# Minibinder design review: an LPP20 family lipoprotein

The target is an LPP20 family lipoprotein from Candidatus Lambdaproteobacteria bacterium, or possibly one domain of it.

Target sequence: MKKLIIILGISLALSACGKSPAVKTGSEISDTPEWVQTMGLYKKGEGAIGSSPKSGLGSQVQREDATLSARNALAQNIDIKVQSAISQTRQRLIEQGIAGASELGTLQTQNAARGMVNQRLKNSRPIKQWKDPESEELYVWVTIEQVDLDRMAGDVHGKIIRKQLKEAGEQHKETIRDTFNEEFEKQFSR

Starting binder sequence: QYKAFSKEERREFRRGLRAIRQDYYAALARIGDDDIEERQRAFKKHQRAQAELRQEFLRRKRQ

Computed backbone of the complex, before any changes:
Amino acid sequence: MKKLIIILGISLALSACGKSPAVKTGSEISDTPEWVQTMGLYKKGEGAIGSSPKSGLGSQVQREDATLSARNALAQNIDIKVQSAISQTRQRLIEQGIAGASELGTLQTQNAARGMVNQRLKNSRPIKQWKDPESEELYVWVTIEQVDLDRMAGDVHGKIIRKQLKEAGEQHKETIRDTFNEEFEKQFSR
Amino acid sequence: QYKAFSKEERREFRRGLRAIRQDYYAALARIGDDDIEERQRAFKKHQRAQAELRQEFLRRKRQ
């Protein structure tokens, strides 16, 4: 019974545990590209998709709108992960008794980190597009590379978190770096 | 091995993906930018919904 269930229902991830037969990729579910199906998953960094319906203003306007949509999606998804890493870092630094760690929960800290993330996202680029043949909706895939994520992490702990902690930031700089990098890696783990 | 999907089934899958995206952005619009925990929950829920939709369609065609 359990062997039949594994054979009948297991995707590639679950199949790796169960020794199931080879399973066709998700691209065979539809003629939709896999990067659309995964909503922009990018293994060499981070990615997102955006889209725009067919526009009476022409195909160039549609492409620009879809690209802006994708950049905004990437920014929002990365901000969520960065803010979560800061929040977890705050909790761990409070538990370690590091003075001023509660300042990492302020709106000022959140907005500063958001600005830093947005600055780094200027390096994002559209790498693919696809038009749905039925609806004519245009999809765009926007990505950043792992090197840009690594630089972003350095900016956040080195320029934002340490600054908010004032003297404690300098006194505990290695702990702050190591703690934030650990939480950042957890958030961006693929 | 999976059976090929019909044009209507592929259309249904694309509609499902679009609905998941729309639900996610609607949730984020209701959640404040400063509510970090709820924004993270919405993001993870949307990832799970996408994975579940894909797995559901694969199961329909299992032979």
């Amino acid at each position: 019974m359990k062997k039949l269930i594994i054979i009948l229902g297991i995707s590639l991830a679950l199949s790796a545990c169960g020794k199931s037969p080879a399973v066709k990729t998700g691209s065979e579910i539809s003629d939709t590209p896999e990067w659309v199906q995964t909503m922009g998953l990018y293994k060499k960094g981070e990615g997102a998709i955006g889209s725009s319906p067919k526009s009476g203003l022409g195909s160039q306007v549609q492409r620009e709108d879809a690209t802006l949509s994708a950049r905004n999606a990437l920014a929002q998804n990365i901000d969520i992960k960065v803010q979560s890493a800061i929040s977890q870092t705050r909790q761990r630094l409070i538990e370690q008794g590091i003075a001023g760690a509660s300042e990492l929960g302020t709106l000022q800290t959140q907005n500063a980190a958001r600005g830093m993330v947005n600055q780094r996202l200027k390096n994002s680029r559209p790498i693919k597009q696809w038009k749905d043949p039925e609806s004519e909706e245009l999809y765009v895939w926007v990505t950043i590379e792992q090197v840009d994520l690594d630089r972003m992490a350095g900016d956040v702990h080195g320029k934002i978190i340490r600054k908010q902690l004032k003297e404690a930031g300098e006194q505990h700089k290695e702990t702050i770096r190591d703690t934030f990098n650990e939480e950042f890696e957890k958030q961006f783990s693929r | 091995q999976y059976k090929a999907f019909s044009k209507e089934e592929r259309r249904e899958f694309r509609r499902g993906l679009r609905a998941i995206r729309q639900d996610y952005y609607a949730a984020l619009a209701r959640i404040g930018d400063d509510d970090i925990e709820e924004r993270q929950r919405a993001f993870k829920k949307h990832q799970r919904a996408q994975a579940e939709l894909r797995q559901e369609f694969l199961r329909r065609k299992r032979q």

All structures and binding outcomes here were predicted by computation, not measured in any assay.

## 1. Leu17Phe + Arg54Gln

The Leu17Phe + Arg54Gln variant was predicted to bind far more weakly than the starting sequence, which remained the parent. Binder Leu17, in the first helix, had grazed target Val36, Gln37 and Met39. Arg54, in the second, had formed a salt bridge with target Glu34 and rested against Gly26 and Ile29. The variant could not be placed reliably, so crowding by the ring and loss of the charge both remained possible causes.

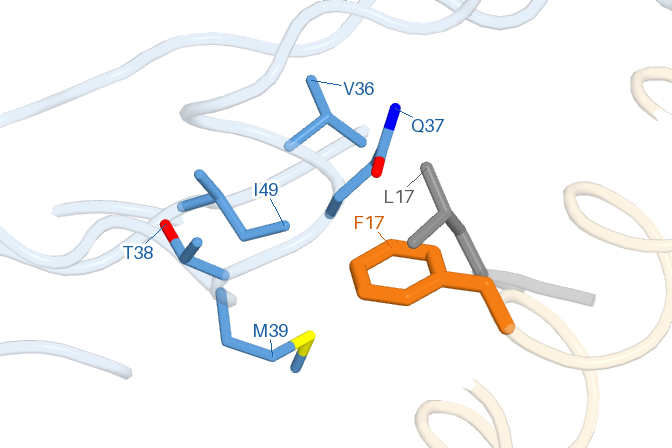
Leu17Phe near target Val36, Gln37 and Met39, with the old side chain gray, the new one orange and target residues blue. Here and below, any dashes link polar atoms that lie close in one sampled model; the text follows the consensus of the predictions, so the two can differ.

## 2. Tyr24Asn

The short version for Tyr24Asn: worse predicted binding, and the swap was dropped. Binder Tyr24 had reached from the first helix to hydrogen-bond with target Asn77. Asparagine can also form hydrogen bonds, but is much shorter and has no ring. Lost reach or bulk may have been responsible, though the modelled complex was too uncertain to tell.

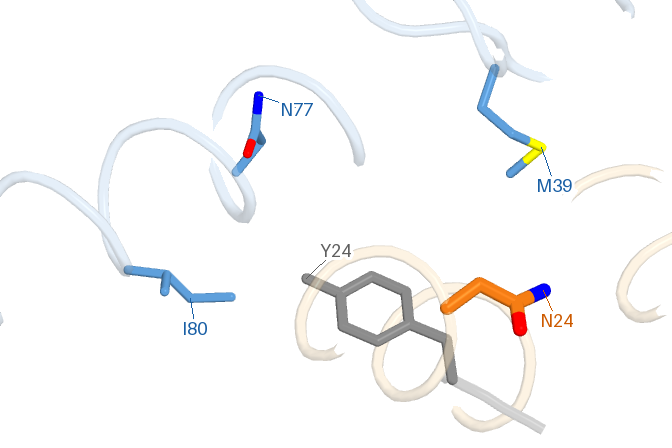
Tyr24Asn with target Met39, Asn77 and Ile80.

## 3. Asp34Thr + Leu58Lys

The Asp34Thr + Leu58Lys variant was predicted to gain affinity and became the parent sequence. In the loop between the binder's helices, Asp34 had only brushed target Leu107 and Gln110. Threonine settled against Leu107, plausibly because its methyl group suits a leucine better than a carboxylate does. Lys58 gave up the leucine's contact with target Ile29, while binder Arg54 gained one with target Gln37. Neither swap could be credited alone.

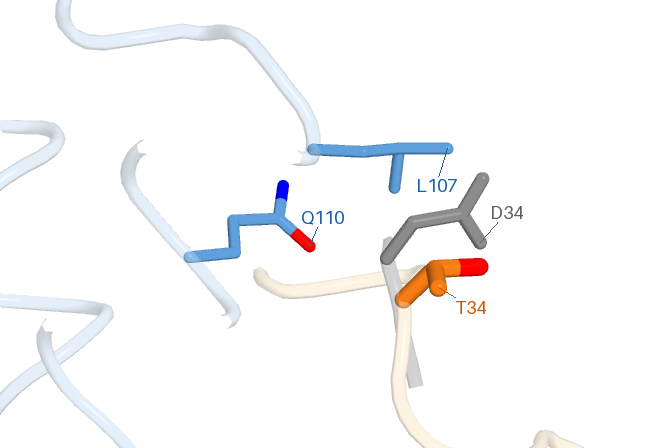
Asp34Thr beside target Leu107 and Gln110.

## 4. Arg18Glu

Set against the parent sequence, the Arg18Glu variant was predicted to bind far more weakly, and it was discarded. Binder Arg18, in the first helix, had formed a salt bridge with target Glu137. The swap removed that pairing and probably brought like charges together, although no dependable binding arrangement emerged to confirm it.

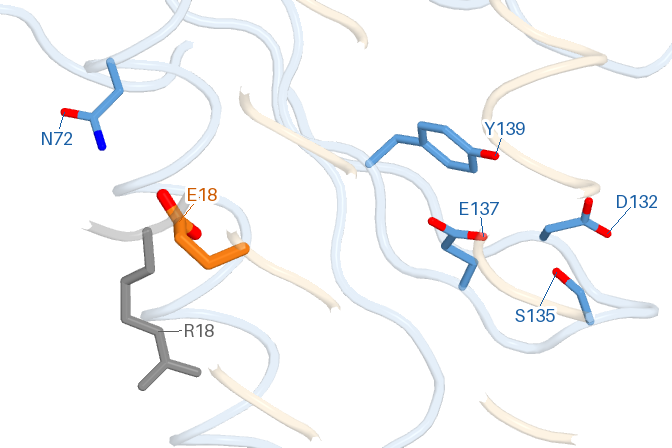
Arg18Glu with target Asp132, Glu137 and Tyr139.

## 5. Arg21Met

For Arg21Met, the prediction was likely no change in binding, so the parent sequence stood. Methionine kept the arginine's contacts from the first helix to target Met39 and Ile49 but lost its hydrogen bond to Ser51. Other contacts shifted too, including loss of the bridge from binder Arg54 to target Glu34. A long, flexible side chain appeared sufficient here, even without a charge.

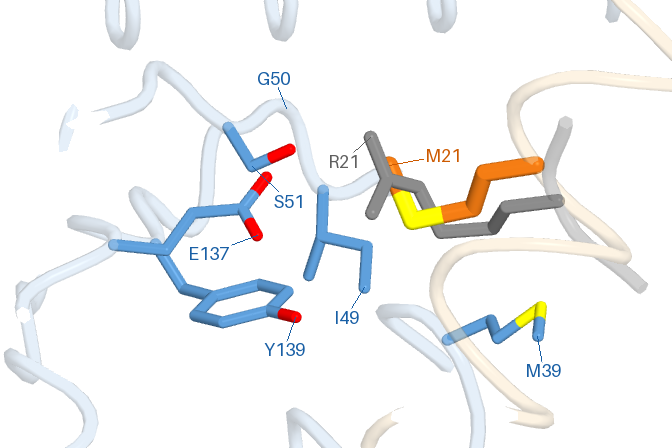
Arg21Met among target Met39, Ile49 and Ser51.

## 6. Asp33Glu + Arg54Ile

The Asp33Glu + Arg54Ile variant was predicted to lose affinity and was not kept. In the binder's connecting loop, Glu33 traded a backbone hydrogen bond with target Arg114 for a salt bridge to it. Ile54 lay against target Thr25 and Ile29, abandoning the arginine's salt bridge to Glu34 and hydrogen bond to Gln37. Those polar losses were a plausible cause, but the swaps were not separated.

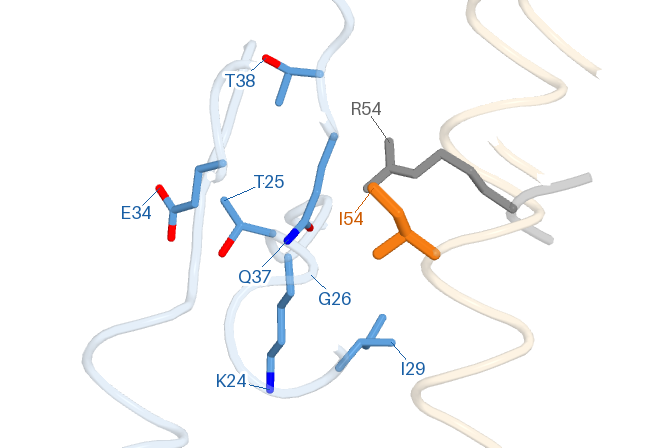
Arg54Ile with target Thr25, Ile29, Glu34 and Gln37.

## 7. Arg18Tyr

So, Arg18Tyr versus the parent sequence: the variant was predicted to bind far more weakly, and Arg18 stayed. Tyrosine only skimmed target Glu137 and Tyr139, with no salt bridge, and binder Gln50 lost contact with target Gln37. Since a neutral ring and an acid both fared badly, this position appeared to need the positive charge itself.

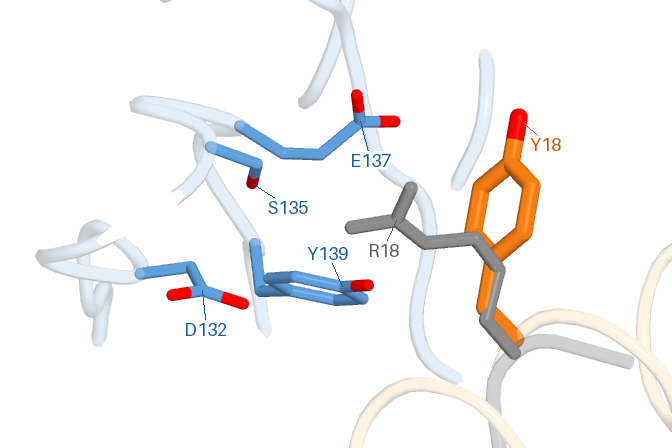
Arg18Tyr near target Asp132, Glu137 and Tyr139.

## 8. Phe43Tyr

The short version for Phe43Tyr: better predicted binding, and a new parent sequence. The ring on the binder's second helix still lay against target Asn77, Ile80 and Lys81, and now also hydrogen-bonded to Lys81. Adding a hydroxyl while preserving the ring's fit likely explained the gain, despite a lost contact between binder Tyr25 and target Ala73.

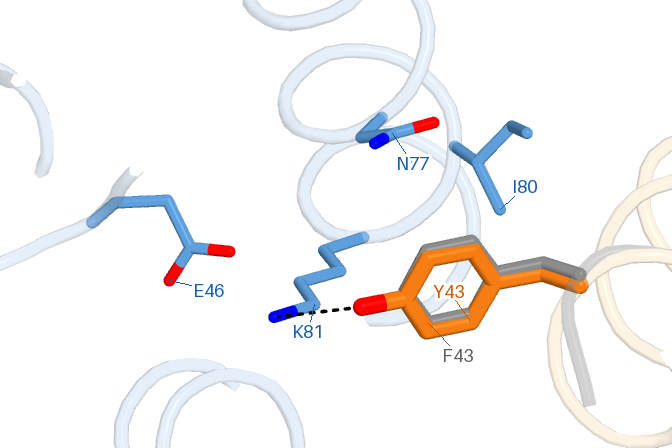
Phe43Tyr against target Asn77, Ile80 and Lys81.

## 9. Arg10Asn

The Arg10Asn variant was predicted to gain affinity and was carried forward. Binder Arg10, early in the first helix, had merely leaned on target Ser30. Asparagine hydrogen-bonded to Ser30 and to the backbone of Asp31. Binder Phe5 also gained a backbone-to-backbone hydrogen bond with target Ile29, and both Phe5 and Phe13 met Ser30. The compact amide seemed to let this target loop sit closer.

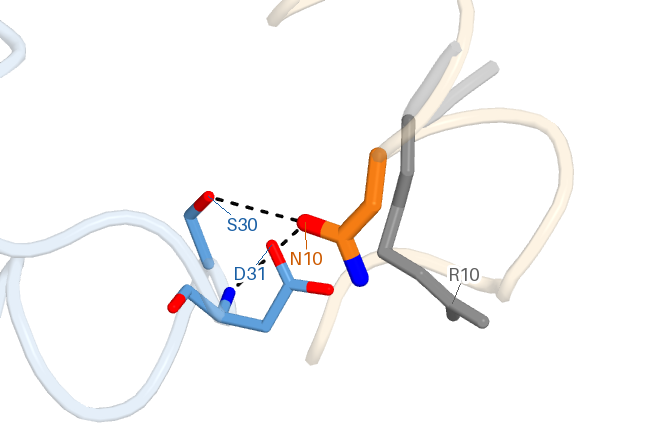
Arg10Asn with target Ser30 and Asp31.

## 10. Ala4Lys + Asp33Leu

Compared with the parent sequence, the Ala4Lys + Asp33Leu variant was predicted to bind about the same, and neither swap was adopted. Near the binder's N-terminus, Lys4 stayed as peripheral as alanine, just grazing target Glu28 and Ile29. Leu33 remained against target Arg114 without the backbone hydrogen bond. Binder Arg14 lost its bridge to target Glu134 but gained a hydrogen bond to Thr32, possibly an even trade.

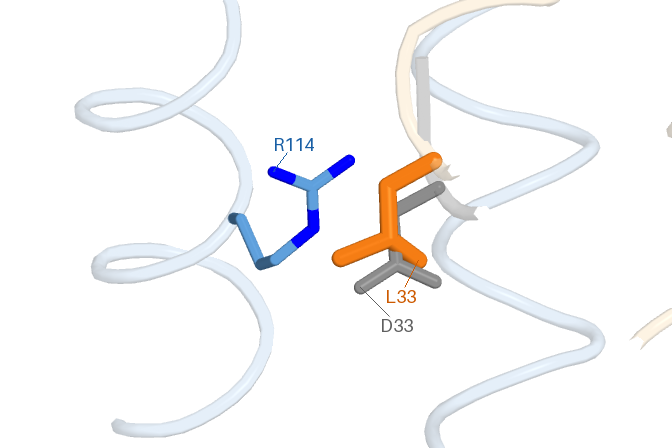
Asp33Leu beside target Arg114.

## 11. Tyr25Gln

For Tyr25Gln, predicted binding was essentially unchanged, and the parent sequence was retained. Binder Tyr25, in the first helix, had made only glancing contact with target Ile49, Ala73 and Gln76. Glutamine formed a hydrogen bond to Gln76, but such bonds at an interface's edge compete with water, which may be why it brought no gain.

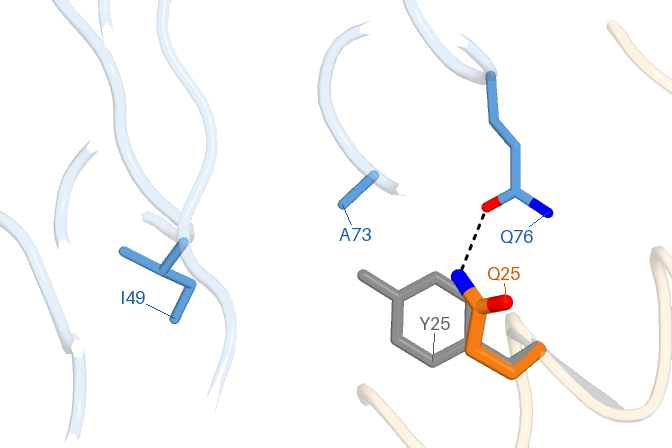
Tyr25Gln with target Ile49, Ala73 and Gln76.

## 12. Gln40Leu

The Gln40Leu variant was predicted to keep the affinity of the parent sequence and did not replace it. Binder Gln40, in the second helix, had hydrogen-bonded to target Gln187, whereas leucine rested against target Ile80. The polar and hydrophobic contacts appeared to be of similar worth.

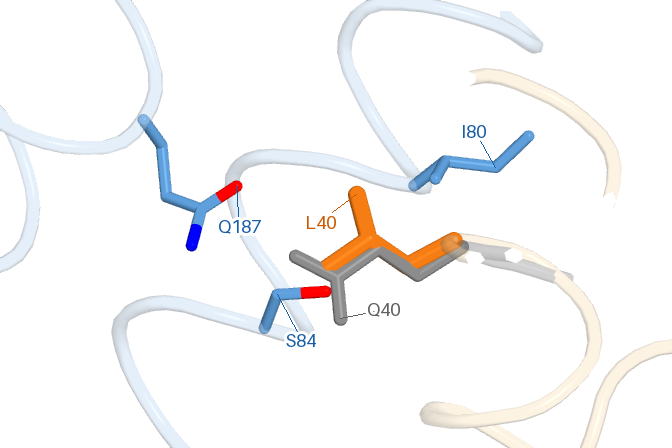
Gln40Leu among target Ile80, Ser84 and Gln187.

## 13. Asp33Leu

So, Asp33Leu alone versus the parent sequence: they were predicted to bind about equally, and Asp33 stayed. Leucine again touched target Arg114 without the backbone hydrogen bond. Arginine's hydrocarbon stem can accommodate a nonpolar neighbor, which may explain why this binder loop position managed without an acid.

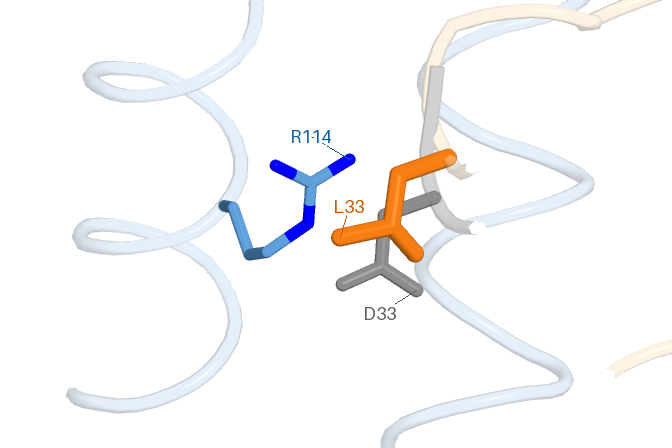
Asp33Leu next to target Arg114.

## 14. Tyr24Phe

The short version for Tyr24Phe: likely no change in predicted binding, and no change of parent. Without the hydroxyl, the binder's ring lost its hydrogen bond to target Asn77 and only lightly touched Asn77 and Ile80. Taken with the poorer asparagine variant, this suggested that a ring of this size mattered more than the bond.

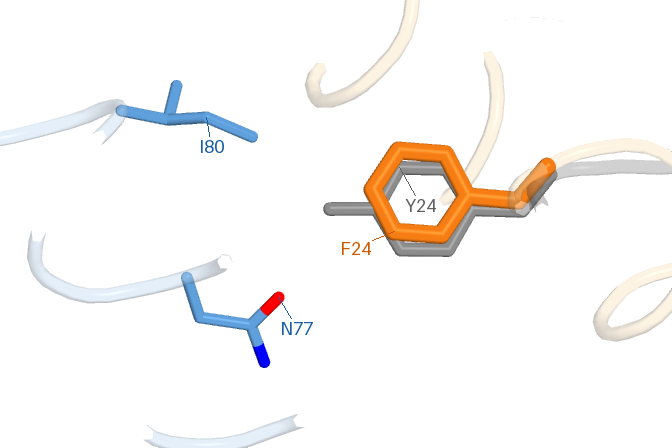
Tyr24Phe near target Asn77 and Ile80.

## 15. Ala4Gly + Tyr24Trp

The Ala4Gly + Tyr24Trp variant was predicted to lose much of its affinity and was set aside. Gly4 made no lasting target contact, and Trp24 pressed against target Ile80 instead of bonding to Asn77. The binder shifted, losing its Phe5 backbone bond to target Ile29, its Arg14 bridge to Glu134 and its Arg21 contact with Ile49. The larger ring may have displaced it, but a glycine-loosened N-terminus could also have contributed.

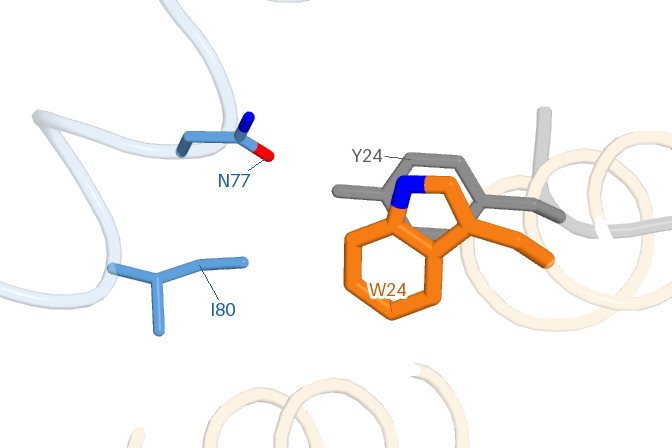
Tyr24Trp with target Asn77 and Ile80.

## 16. Gln47Met + Lys61Arg

Next to the parent sequence, the Gln47Met + Lys61Arg variant was predicted to bind much the same, and it was not taken up. Both swaps lay in the binder's second helix. Gln47 had skirted target Thr38 and Met39, and methionine just reached Thr38. Neither residue at position 61 engaged the target steadily. Binder Arg11 and Arg14 adjusted their contacts, with no evident net effect.

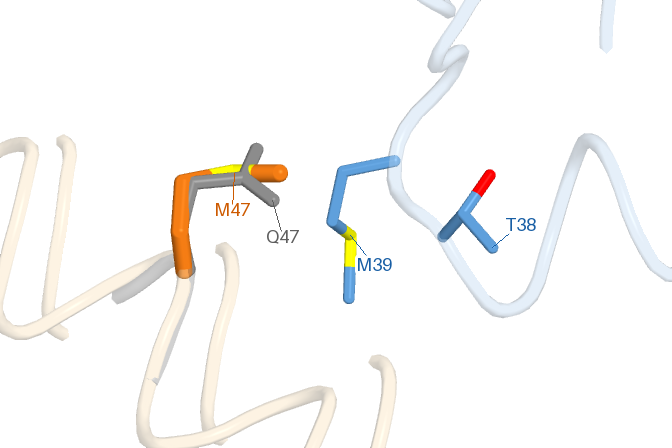
Gln47Met beside target Thr38 and Met39.

## 17. Asp33Tyr

For Asp33Tyr, the prediction was again little change in binding, leaving the parent sequence in place. Like leucine, tyrosine lay against target Arg114 and lacked the backbone hydrogen bond. This binder loop position therefore seemed tolerant of acidic, aliphatic and aromatic side chains.

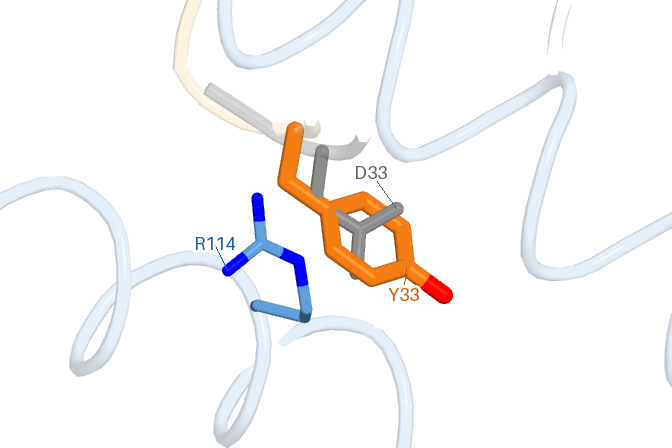
Asp33Tyr against target Arg114.

## The best design

The best design carried Arg10Asn + Asp34Thr + Phe43Tyr + Leu58Lys. It was predicted to bind far better than the starting sequence, with a confidently modelled interface.

Final binder sequence: QYKAFSKEENREFRRGLRAIRQDYYAALARIGDTDIEERQRAYKKHQRAQAELRQEFKRRKRQ

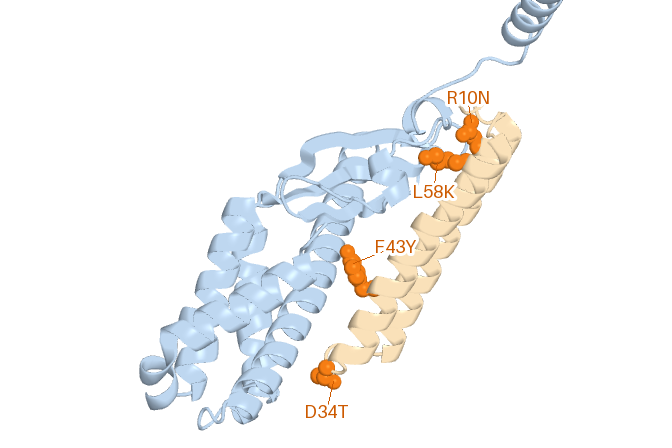
The final complex, with the target pale blue, the binder pale orange and side chains that differ from the start as orange spheres.

## What this target wants

The predictions favored positive charge facing the target's acidic patch. In the final model, binder Arg18 bridged to target Asp132 and Glu137, Arg14 to Asp31, Asp132 and Glu134, and Arg11 to Glu134. Only Arg18 was varied, and both glutamate and tyrosine there brought large predicted losses. Nearby, a short amide at binder position 10 suited target Ser30 and Asp31 better than arginine did.

Along the target helix bearing Asn77, Ile80 and Lys81, the predictions favored tyrosine at binder position 43 and tyrosine or phenylalanine at 24. Asparagine at 24 is best avoided, and tryptophan is suspect, though it was only tried with Ala4Gly. Binder Thr34 against target Leu107 was favored as a pair with Lys58, which touched target Ile29 in the final model.

Around target Met39 and Ile49, binder position 21 accepted either arginine or methionine. Binder Leu17 at target Gln37 and Met39, and Arg54 at Glu34 and Gln37, are prudent to keep, since variants that changed them had weaker predicted binding, although neither was changed alone. Binder positions 25, 33, 40, 47 and 61 offered latitude, but an extra hydrogen bond or a more hydrophobic side chain in the neutral variants there did not raise predicted affinity.